# Side-chain changes in a minibinder against a Synechococcus S1 motif protein

The starting design is a 90-residue minibinder that lays two helices across an S1 motif domain-containing protein from an unclassified Synechococcus.

Target sequence: MARKNRRKIRGTDGDDELIGTKKKNKLYGYDGDDVIDGGAGGKNKAWGGNGADTFVTRDSKGYLKIMDFEVGRDLIEFCGCASTRIEMRGDNAWILKGSTVKAVVVGVDESDLTMDFANGIIF

Starting binder: DVTMRDLWRIFVRIVERRGGPFSQEVLADLLVFLAEMHREGRLDDLRVVEREARRRFRHVPHLDVLVAMAREFVEEVAELRRELERARRQ

Here is the predicted structure of the unmutated complex.
């Protein structure tokens, strides 16, 4: 077997699509308008970097801890399901679908976030 | 096909380019309105979008600037749609 896959997944300074593996990943978008998807099921940390980045939760079995979300620039995609809510835990906004954690937005207050269920986005 | 990601990126670009006197709440409401118009298949009718924007946001200072942002959004979405259609035919 070749060497194990590294736990860090790095984009470029251009627009990238980063998809997590079944393991815990650290996903780094850097510059550009990136798409960061938690992928197959790991607990992931994500840094969008500069640009209008999209964090994808609706198709992911994974959990995304979004470390640098930029209000007014970045976007979170979710299922649009009515069971989805935002709950503050400490200084972080937790995005839950029923009892399942889909994402954590570090250092962002829920009053700074808008949920649009019809379009399945949080921004 | 124009996606929600496309709409968001166009919106962010317009907001960053223009700046302006609008609060985060007003800008969020504007995006929700434009996305609603898109979902309902009404975003391609500039006259309808401008009329509905003026009605919905009539209380907002600098309404002509807000309507100009909505017009620009409609025009950029239309251009993207044409670009996507051309790419598919080649």
């Amino acid at each position: 077997m070749a060497r194990k896959n590294r736990r860090k997944i790095r984009g470029t300074d251009g627009d990238d699509e980063l998809i997590g593996t079944k393991k815990k990943n650290k996903l780094y978008g850097y510059d550009g308008d990136d798409v960061i998807d938690g992928g197959a099921g790991g607990k992931n940390k994500a840094w969008g970097g500069n640009g209008a980045d999209t964090f994808v939760t609706r198709d992911s079995k994974g959990y995304l801890k979004i470390m640098d979300f930029e209000v007014g620039r970045d976007l979170i995609e979710f299922c649009g399901c009515a069971s989805t809510r935002i709950e503050m835990r400490g200084d972080n906004a937790w995005i839950l679908k029923g009892s399942t954690v889909k994402a954590v937005v570090v250092g962002v207050d829920e009053s700074d976030l808008t949920m649009d269920f019809a379009n399945g986005i949080i921004f | 096909d124009v996606t929600m990601r496309d709409l968001w990126r166009i919106f962010v670009r317009i907001v960053e380019r223009r700046g302006g006197p609008f609060s985060q709440e007003v800008l969020a409401d504007l995006l929700v309105f434009l996305a609603e118009m898109h979902r309902e298949g009404r975003l391609d009718d500039l006259r309808v979008v401008e009329r509905e924007a003026r009605r919905r946001f009539r209380h907002v200072p600098h309404l002509d600037v807000l309507v100009a942002m909505a017009r620009e959004f409609v025009e950029e979405v239309a251009e993207l749609r044409r670009e996507l259609e051309r790419a598919r035919r080649q």

On binder helix 1, Trp8 nestles among target Gly72, Arg73, Asp74, Leu75 and Phe123, while Arg5 and Glu16 form salt bridges with target Glu77 and Arg73, respectively. On helix 2, Ala28 and Leu31 lean against target Phe123, flanked by hydrogen bonds from binder Gln24 and Arg39.

All structures here are predictions, and every binding verdict is calculated from their interfaces rather than measured. Each candidate is built from the current lead, the best design so far, and compared with it.

## Ala28 to Met

Binder Ala28, which rests against target Phe123, becomes methionine. This candidate is predicted to bind far more weakly, so the starting design stays. No reliable bound arrangement emerges, possibly because the longer side chain cannot fit where the helix approaches the target.

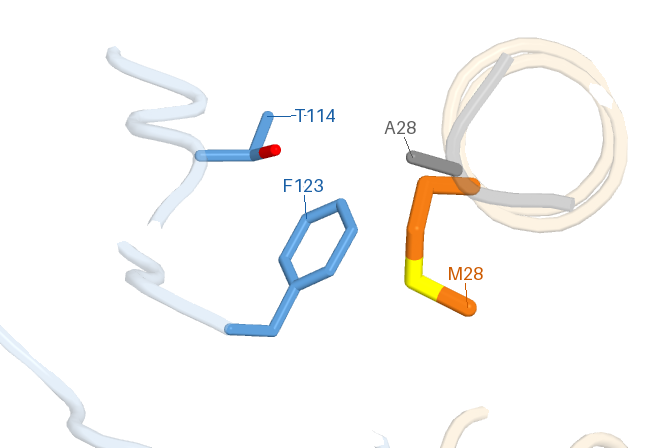
Ala28 to Met near target Thr114 and Phe123, with the old side chain gray, the new one orange and target residues blue. In every panel, a dashed line is a polar contact in that particular model; only those that persist from model to model count as bonds in the text.

## Val32 to Ile

Binder Val32 only grazes target Asp116 and Phe123. Changing it to isoleucine is predicted to be beneficial, and this candidate becomes the current lead. Ile32 sits firmly against both residues, suggesting that its extra carbon fills a small gap.

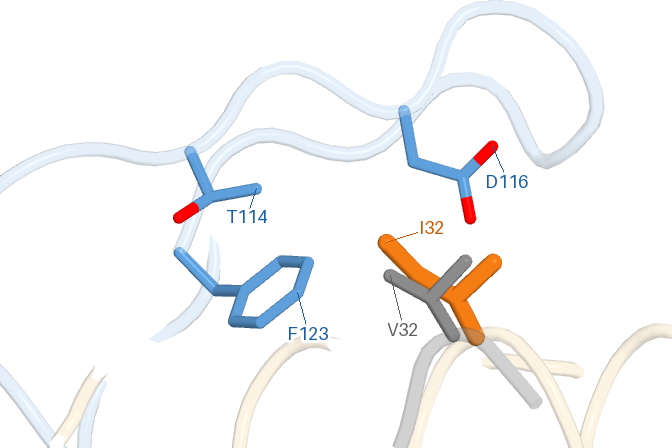
Val32 to Ile beside target Thr114, Asp116 and Phe123.

## Gln24 to Arg

Arginine replaces binder Gln24, which touches target Asp112 and hydrogen-bonds to its backbone. Predicted binding is improved, and Arg24 is carried forward. It makes the same contacts, so these alone do not explain the gain, though a positive charge near the aspartate may help.

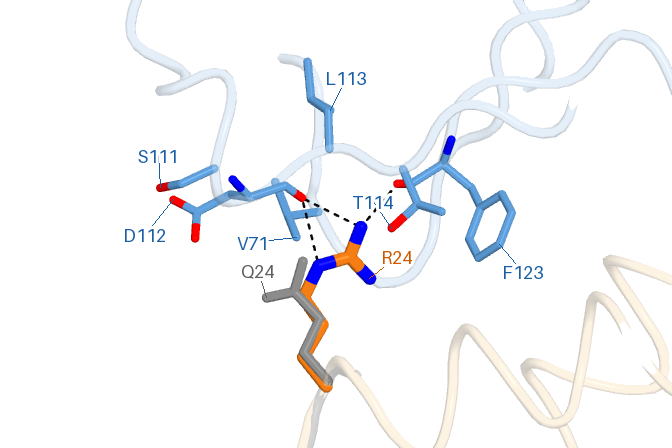
Gln24 to Arg with target Ser111, Asp112 and their neighbors.

## Trp8 to Asn and Ala35 to Leu

Binder Trp8, lying against target residues 72 to 75 and Phe123, becomes asparagine, while binder Ala35, which brushes target Asn119, becomes leucine. The pair is predicted to bind worse and is dropped.

Asn8 keeps the hydrogen bond to the target's Arg73 backbone and the Leu75 contact, but loses the rest. Leu35 merely skims target Asp116, Asn119 and Ile121, and binder Arg24 gains a salt bridge to target Asp112. Either change could be responsible for the loss.

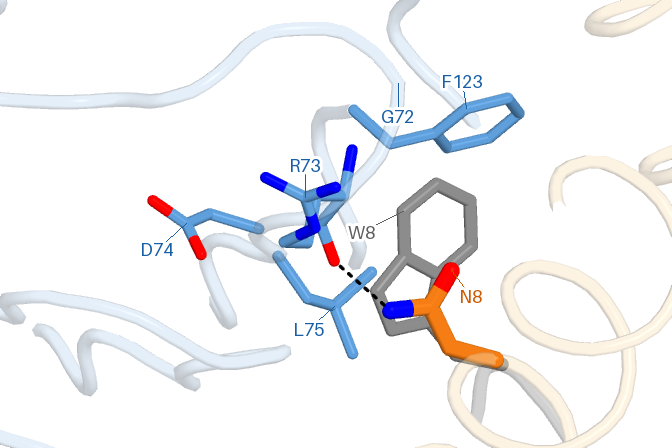
Trp8 to Asn among target Gly72, Arg73, Asp74, Leu75 and Phe123.

## Arg24 to Asn

Binder Arg24, hydrogen-bonded to the backbone of target Asp112, changes to asparagine. Predicted binding is sharply reduced, and arginine stays. Asn24 has no lasting contact with the target, probably because it is too short to span the distance that glutamine and arginine cover.

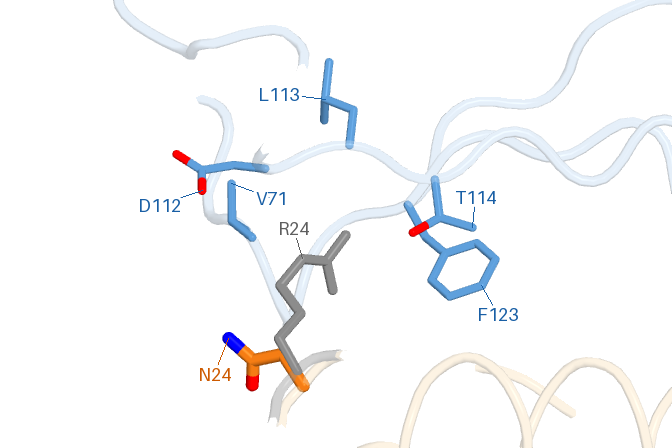
Arg24 to Asn near target Val71, Asp112 and Thr114.

## Trp8 to Tyr and Ile32 to Ser

Tyrosine replaces binder Trp8 beside target residues 72 to 75, and serine replaces binder Ile32 against target Asp116 and Phe123. Together they are predicted to destabilize the complex greatly, so neither is kept.

Tyr8 retains most of tryptophan's contacts, its hydrogen bond moving to the target's Asp74 backbone. Ser32 hydrogen-bonds to target Asp116 but leaves Phe123. Lost nonpolar contact at position 32 is a plausible cause, although the two changes are not separated.

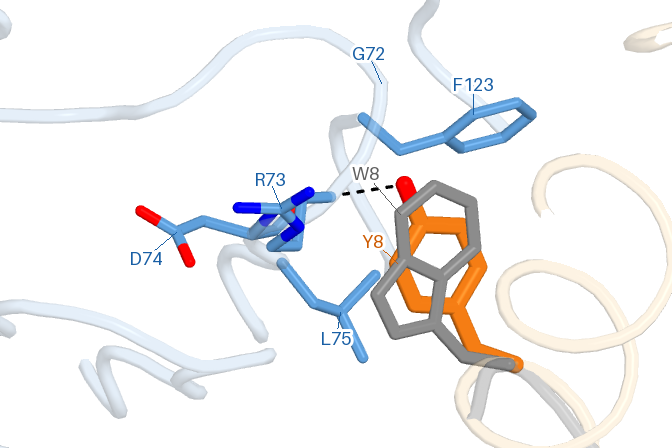
Trp8 to Tyr beside target Arg73, Asp74, Leu75 and Phe123.

## Arg24 to Leu

Here binder Arg24, the partner of target Asp112, becomes leucine. The candidate is predicted to bind far worse and is set aside. Leu24 loses the backbone hydrogen bond and only brushes target Val71, which suggests that this position needs both reach and a polar tip.

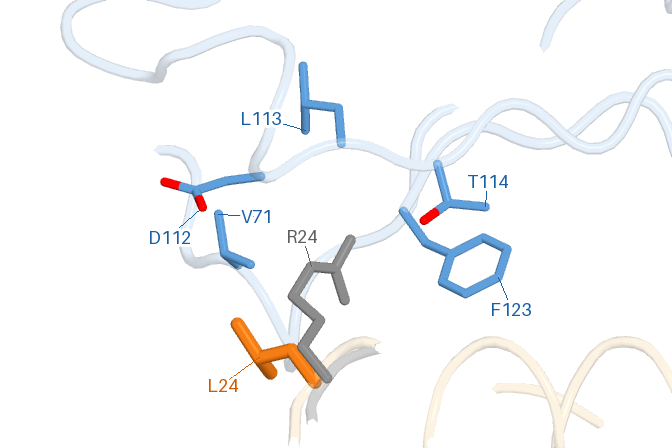
Arg24 to Leu with target Val71, Asp112 and Leu113.

## Ala35 to His

Binder Ala35, in light contact with target Asn119, changes to histidine. This is predicted to be strongly deleterious, so alanine remains. His35 meets Asn119 and hydrogen-bonds to it, but binder Arg9 loses a hydrogen bond to the target's Asp34 backbone. The ring may shift the binder enough to disturb the other helix.

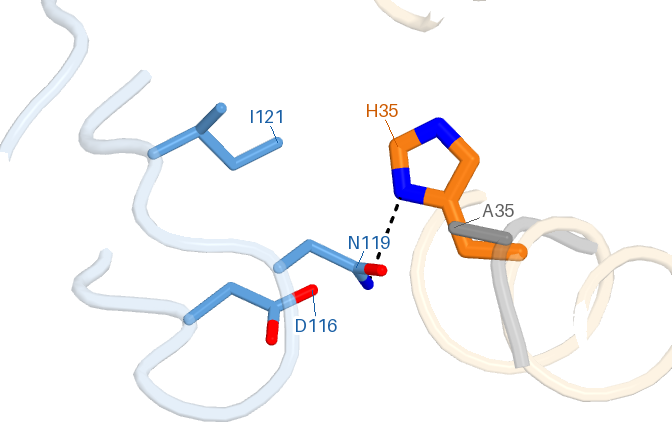
Ala35 to His near target Asp116, Asn119 and Ile121.

## Trp8 to His and Ile32 to Thr

Binder Trp8 and Ile32, which both touch target Phe123, become histidine and threonine, respectively. Predicted binding is greatly reduced, and the current lead stands.

His8 keeps the target's Arg73 backbone, Asp74 and Leu75 as partners, while Thr32 only grazes target Asp116 and Phe123. Binder Arg24 gains a salt bridge to target Asp112, and binder Arg9 loses its bond to target Asp34. Looser coverage of Phe123 may matter, but this pair alone cannot assign the blame.

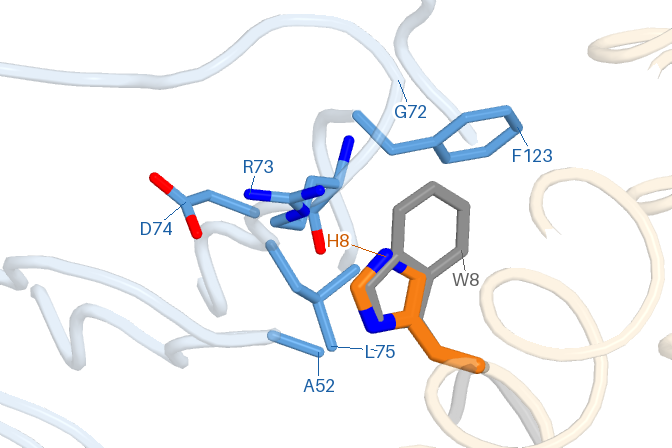
Trp8 to His with target Ala52, Arg73, Asp74, Leu75 and Phe123.

## Arg5 to Met

Binder Arg5 lies along target Val35 and Thr54 and forms a salt bridge with Glu77, despite the target's nearby Arg58. With methionine there, the design is predicted to bind much more weakly, and the change is discarded. The binder can no longer be placed with confidence, so the salt bridge probably helps anchor it.

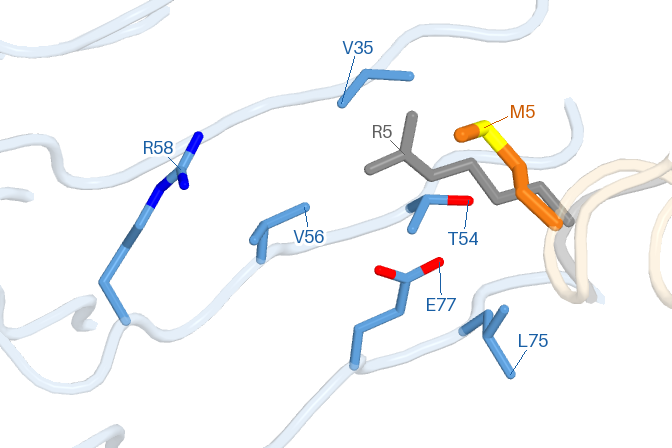
Arg5 to Met among target Val35, Thr54, Arg58 and Glu77.

## Arg9 to Ala

Alanine replaces binder Arg9, which hydrogen-bonds to the backbones of target Asp33, Asp34 and Ala52. The change is predicted to be highly deleterious and is not kept. Ala9 scarcely reaches Asp33, and the missing hydrogen bonds are the likely cost.

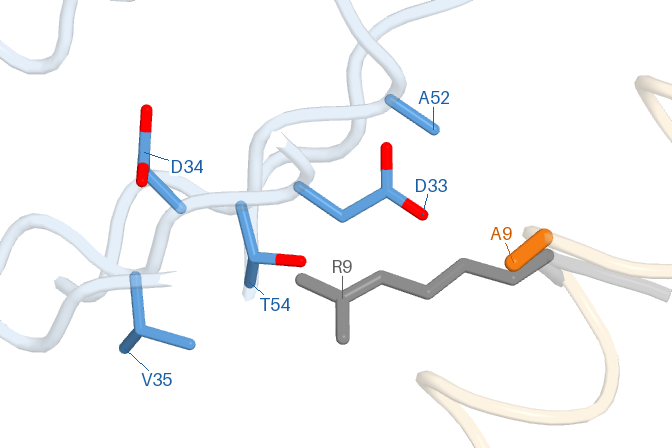
Arg9 to Ala near target Asp33, Asp34 and Ala52.

## Met4 to Phe

Binder Met4, resting on target Asn119 and Ile121, becomes phenylalanine. Predicted binding is reduced, so methionine stays. Phe4 keeps both contacts and adds target Leu75, but binder Arg9 loses its bond to the target's Asp34 backbone. A rigid ring may fit less easily here than a flexible chain.

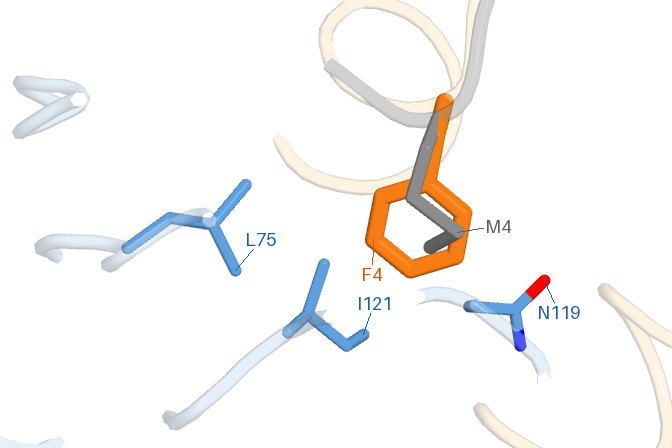
Met4 to Phe beside target Leu75, Asn119 and Ile121.

## Leu31 to Met and Glu36 to Asp

Binder Leu31, against target Phe123, becomes methionine, and binder Glu36, which has no consistent target contact, becomes aspartate. This candidate is predicted to bind more tightly and takes over as the current lead.

Met31 still touches Phe123, and Asp36 hydrogen-bonds to target Asn119 despite the like charge of target Asp116 nearby. Binder Arg24 gains a salt bridge with target Asp112, and binder Ala35 settles against Asn119. Helix 2 may be seated more closely, though neither change can be credited alone.

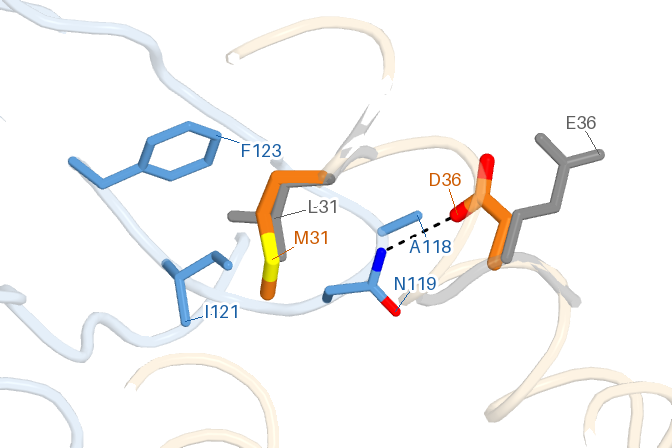
Leu31 to Met and Glu36 to Asp with target Ala118, Asn119, Ile121 and Phe123.

## Trp8 to His

Binder Trp8, still against target residues 72 to 75 and Phe123, now changes to histidine on its own. Predicted binding is essentially unchanged, and the current lead keeps tryptophan.

His8 touches only target Asp74 and Leu75 and lacks the backbone hydrogen bond, so the contacts do not explain this tolerance. The result points toward Thr32 as the problem in the earlier histidine pair, although the surrounding design has since changed.

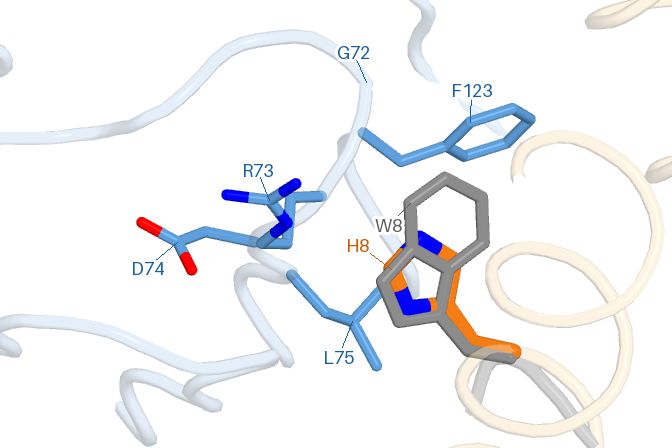
Trp8 to His among target Gly72, Arg73, Asp74, Leu75 and Phe123.

## Ala28 to Phe

Phenylalanine replaces binder Ala28, which now sits against target Thr114 and Phe123. The change is predicted to destabilize the complex severely and is dropped. Phe28 contacts target Gly72 and Phe123 but leaves Thr114, and binder Arg24 no longer lies against target Asp112. As with methionine, bulk probably pushes the helix away.

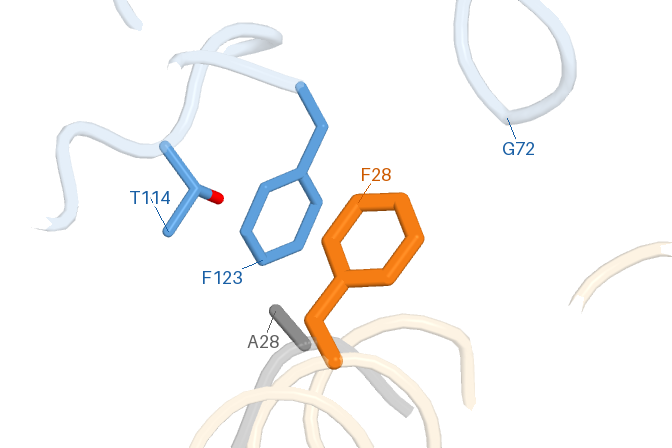
Ala28 to Phe near target Gly72, Thr114 and Phe123.

## Arg9 to Trp

Binder Arg9, bonded to the target backbone at Asp33, Asp34 and Ala52, becomes tryptophan. The candidate is predicted to bind worse, so arginine remains. Trp9 covers target Asp33, Val35 and Ala52 but hydrogen-bonds only to Ala52. The added surface apparently does not repay the lost polar contacts.

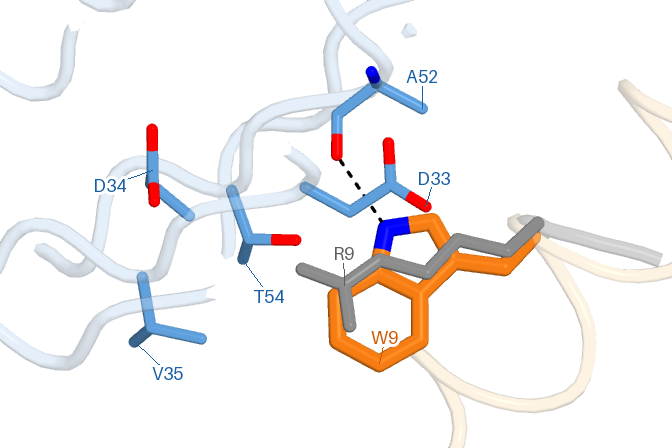
Arg9 to Trp beside target Asp33, Asp34, Val35 and Ala52.

## Met31 to Tyr

Binder Met31, in contact with target Phe123, changes to tyrosine. Predicted binding is markedly reduced, and methionine is retained. Tyr31 reaches target Ile121 as well as Phe123, but binder Ala35 loses its close contact with target Asn119. The ring may act as a wedge under helix 2.

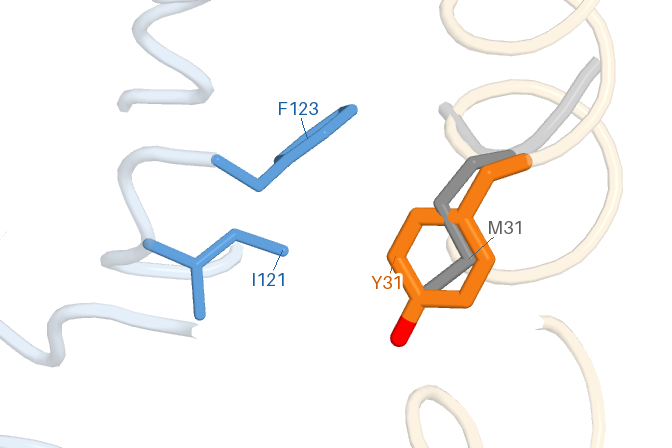
Met31 to Tyr with target Ile121 and Phe123.

## Arg9 to Gln

Glutamine takes the place of binder Arg9 at target Asp33, Asp34 and Ala52. This is predicted to be deleterious and is not adopted. Gln9 touches Asp33 but makes none of the backbone hydrogen bonds, presumably because it lacks arginine's reach and broad array of donors.

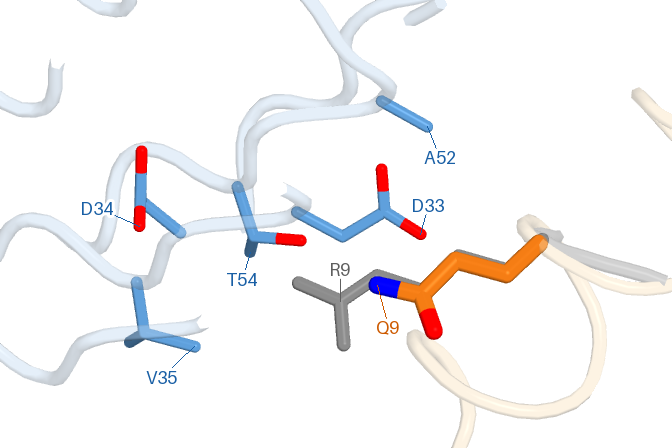
Arg9 to Gln near target Asp33, Asp34 and Ala52.

## Asp36 to Asn and Arg39 to Ile

Binder Asp36 and Arg39 both hydrogen-bond to target Asn119, and Arg39 also touches target Ala118. They become asparagine and isoleucine, respectively. The pair is predicted to bind more weakly, leaving the current lead in place.

Asn36 keeps its hydrogen bond and removes the like charge near target Asp116. Ile39 touches Asn119 but loses both its hydrogen bond and the Ala118 contact. Those losses may outweigh any relief of repulsion, though neither change is tested alone.

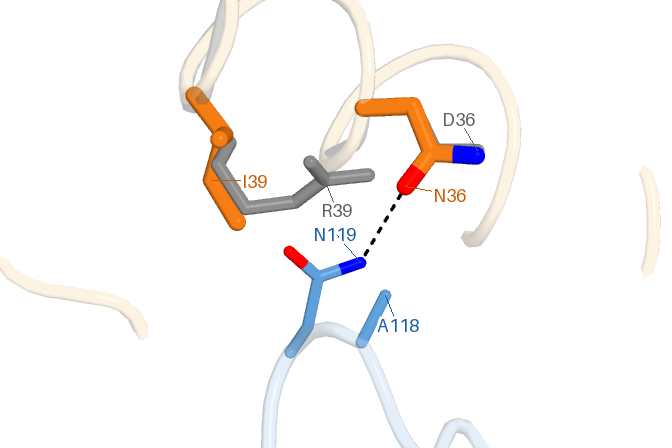
Asp36 to Asn and Arg39 to Ile beside target Ala118 and Asn119.

## The best design: Gln24 to Arg, Leu31 to Met, Val32 to Ile and Glu36 to Asp

Final binder: DVTMRDLWRIFVRIVERRGGPFSREVLADLMIFLADMHREGRLDDLRVVEREARRRFRHVPHLDVLVAMAREFVEEVAELRRELERARRQ

With these changes, all on helix 2, the design is predicted to bind far better than the starting one, and its interface is modelled with confidence.

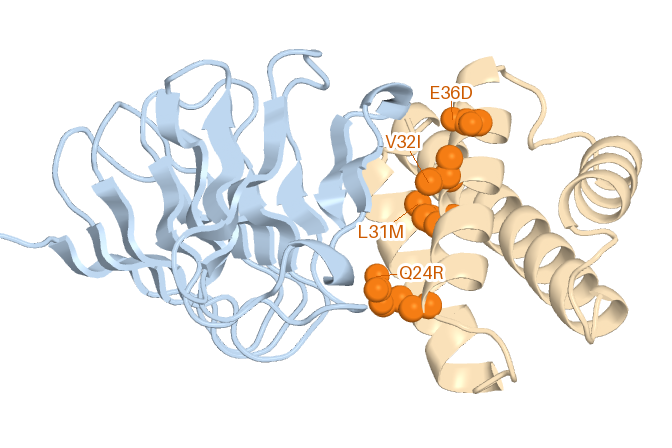
The final complex, with the target pale blue, the binder pale orange and side chains that differ from the start as orange spheres.

## What this target wants from a binder

On binder helix 1, the predictions favor arginine at position 5, paired with target Glu77, and at position 9, bonded to the target backbone at Asp33, Asp34 and Ala52. Flexible methionine is preferred over phenylalanine at position 4. Binder Trp8 makes broad contact, yet histidine serves about equally well in the final design. Binder Val12 and Glu16 meet target Arg73, but their importance is untested.

On helix 2, the predictions favor a close fit around target Phe123, with small alanine at 28, methionine at 31 and isoleucine at 32. Polar contacts flank this patch: the long binder Arg24 reaches target Asp112, while binder Asp36 and Arg39 hydrogen-bond to target Asn119. The predicted gain from Met31 and Asp36 belongs to the pair.

The changes to avoid are bulky side chains at binder positions 28 and 35, aromatic rings at 4 and 31, short or nonpolar residues at 24, loss of arginine at 5 or 9, and probably small polar residues at 32. Several larger side chains gain a local contact while costing one elsewhere, so the predictions favor residues that let both helices stay seated together.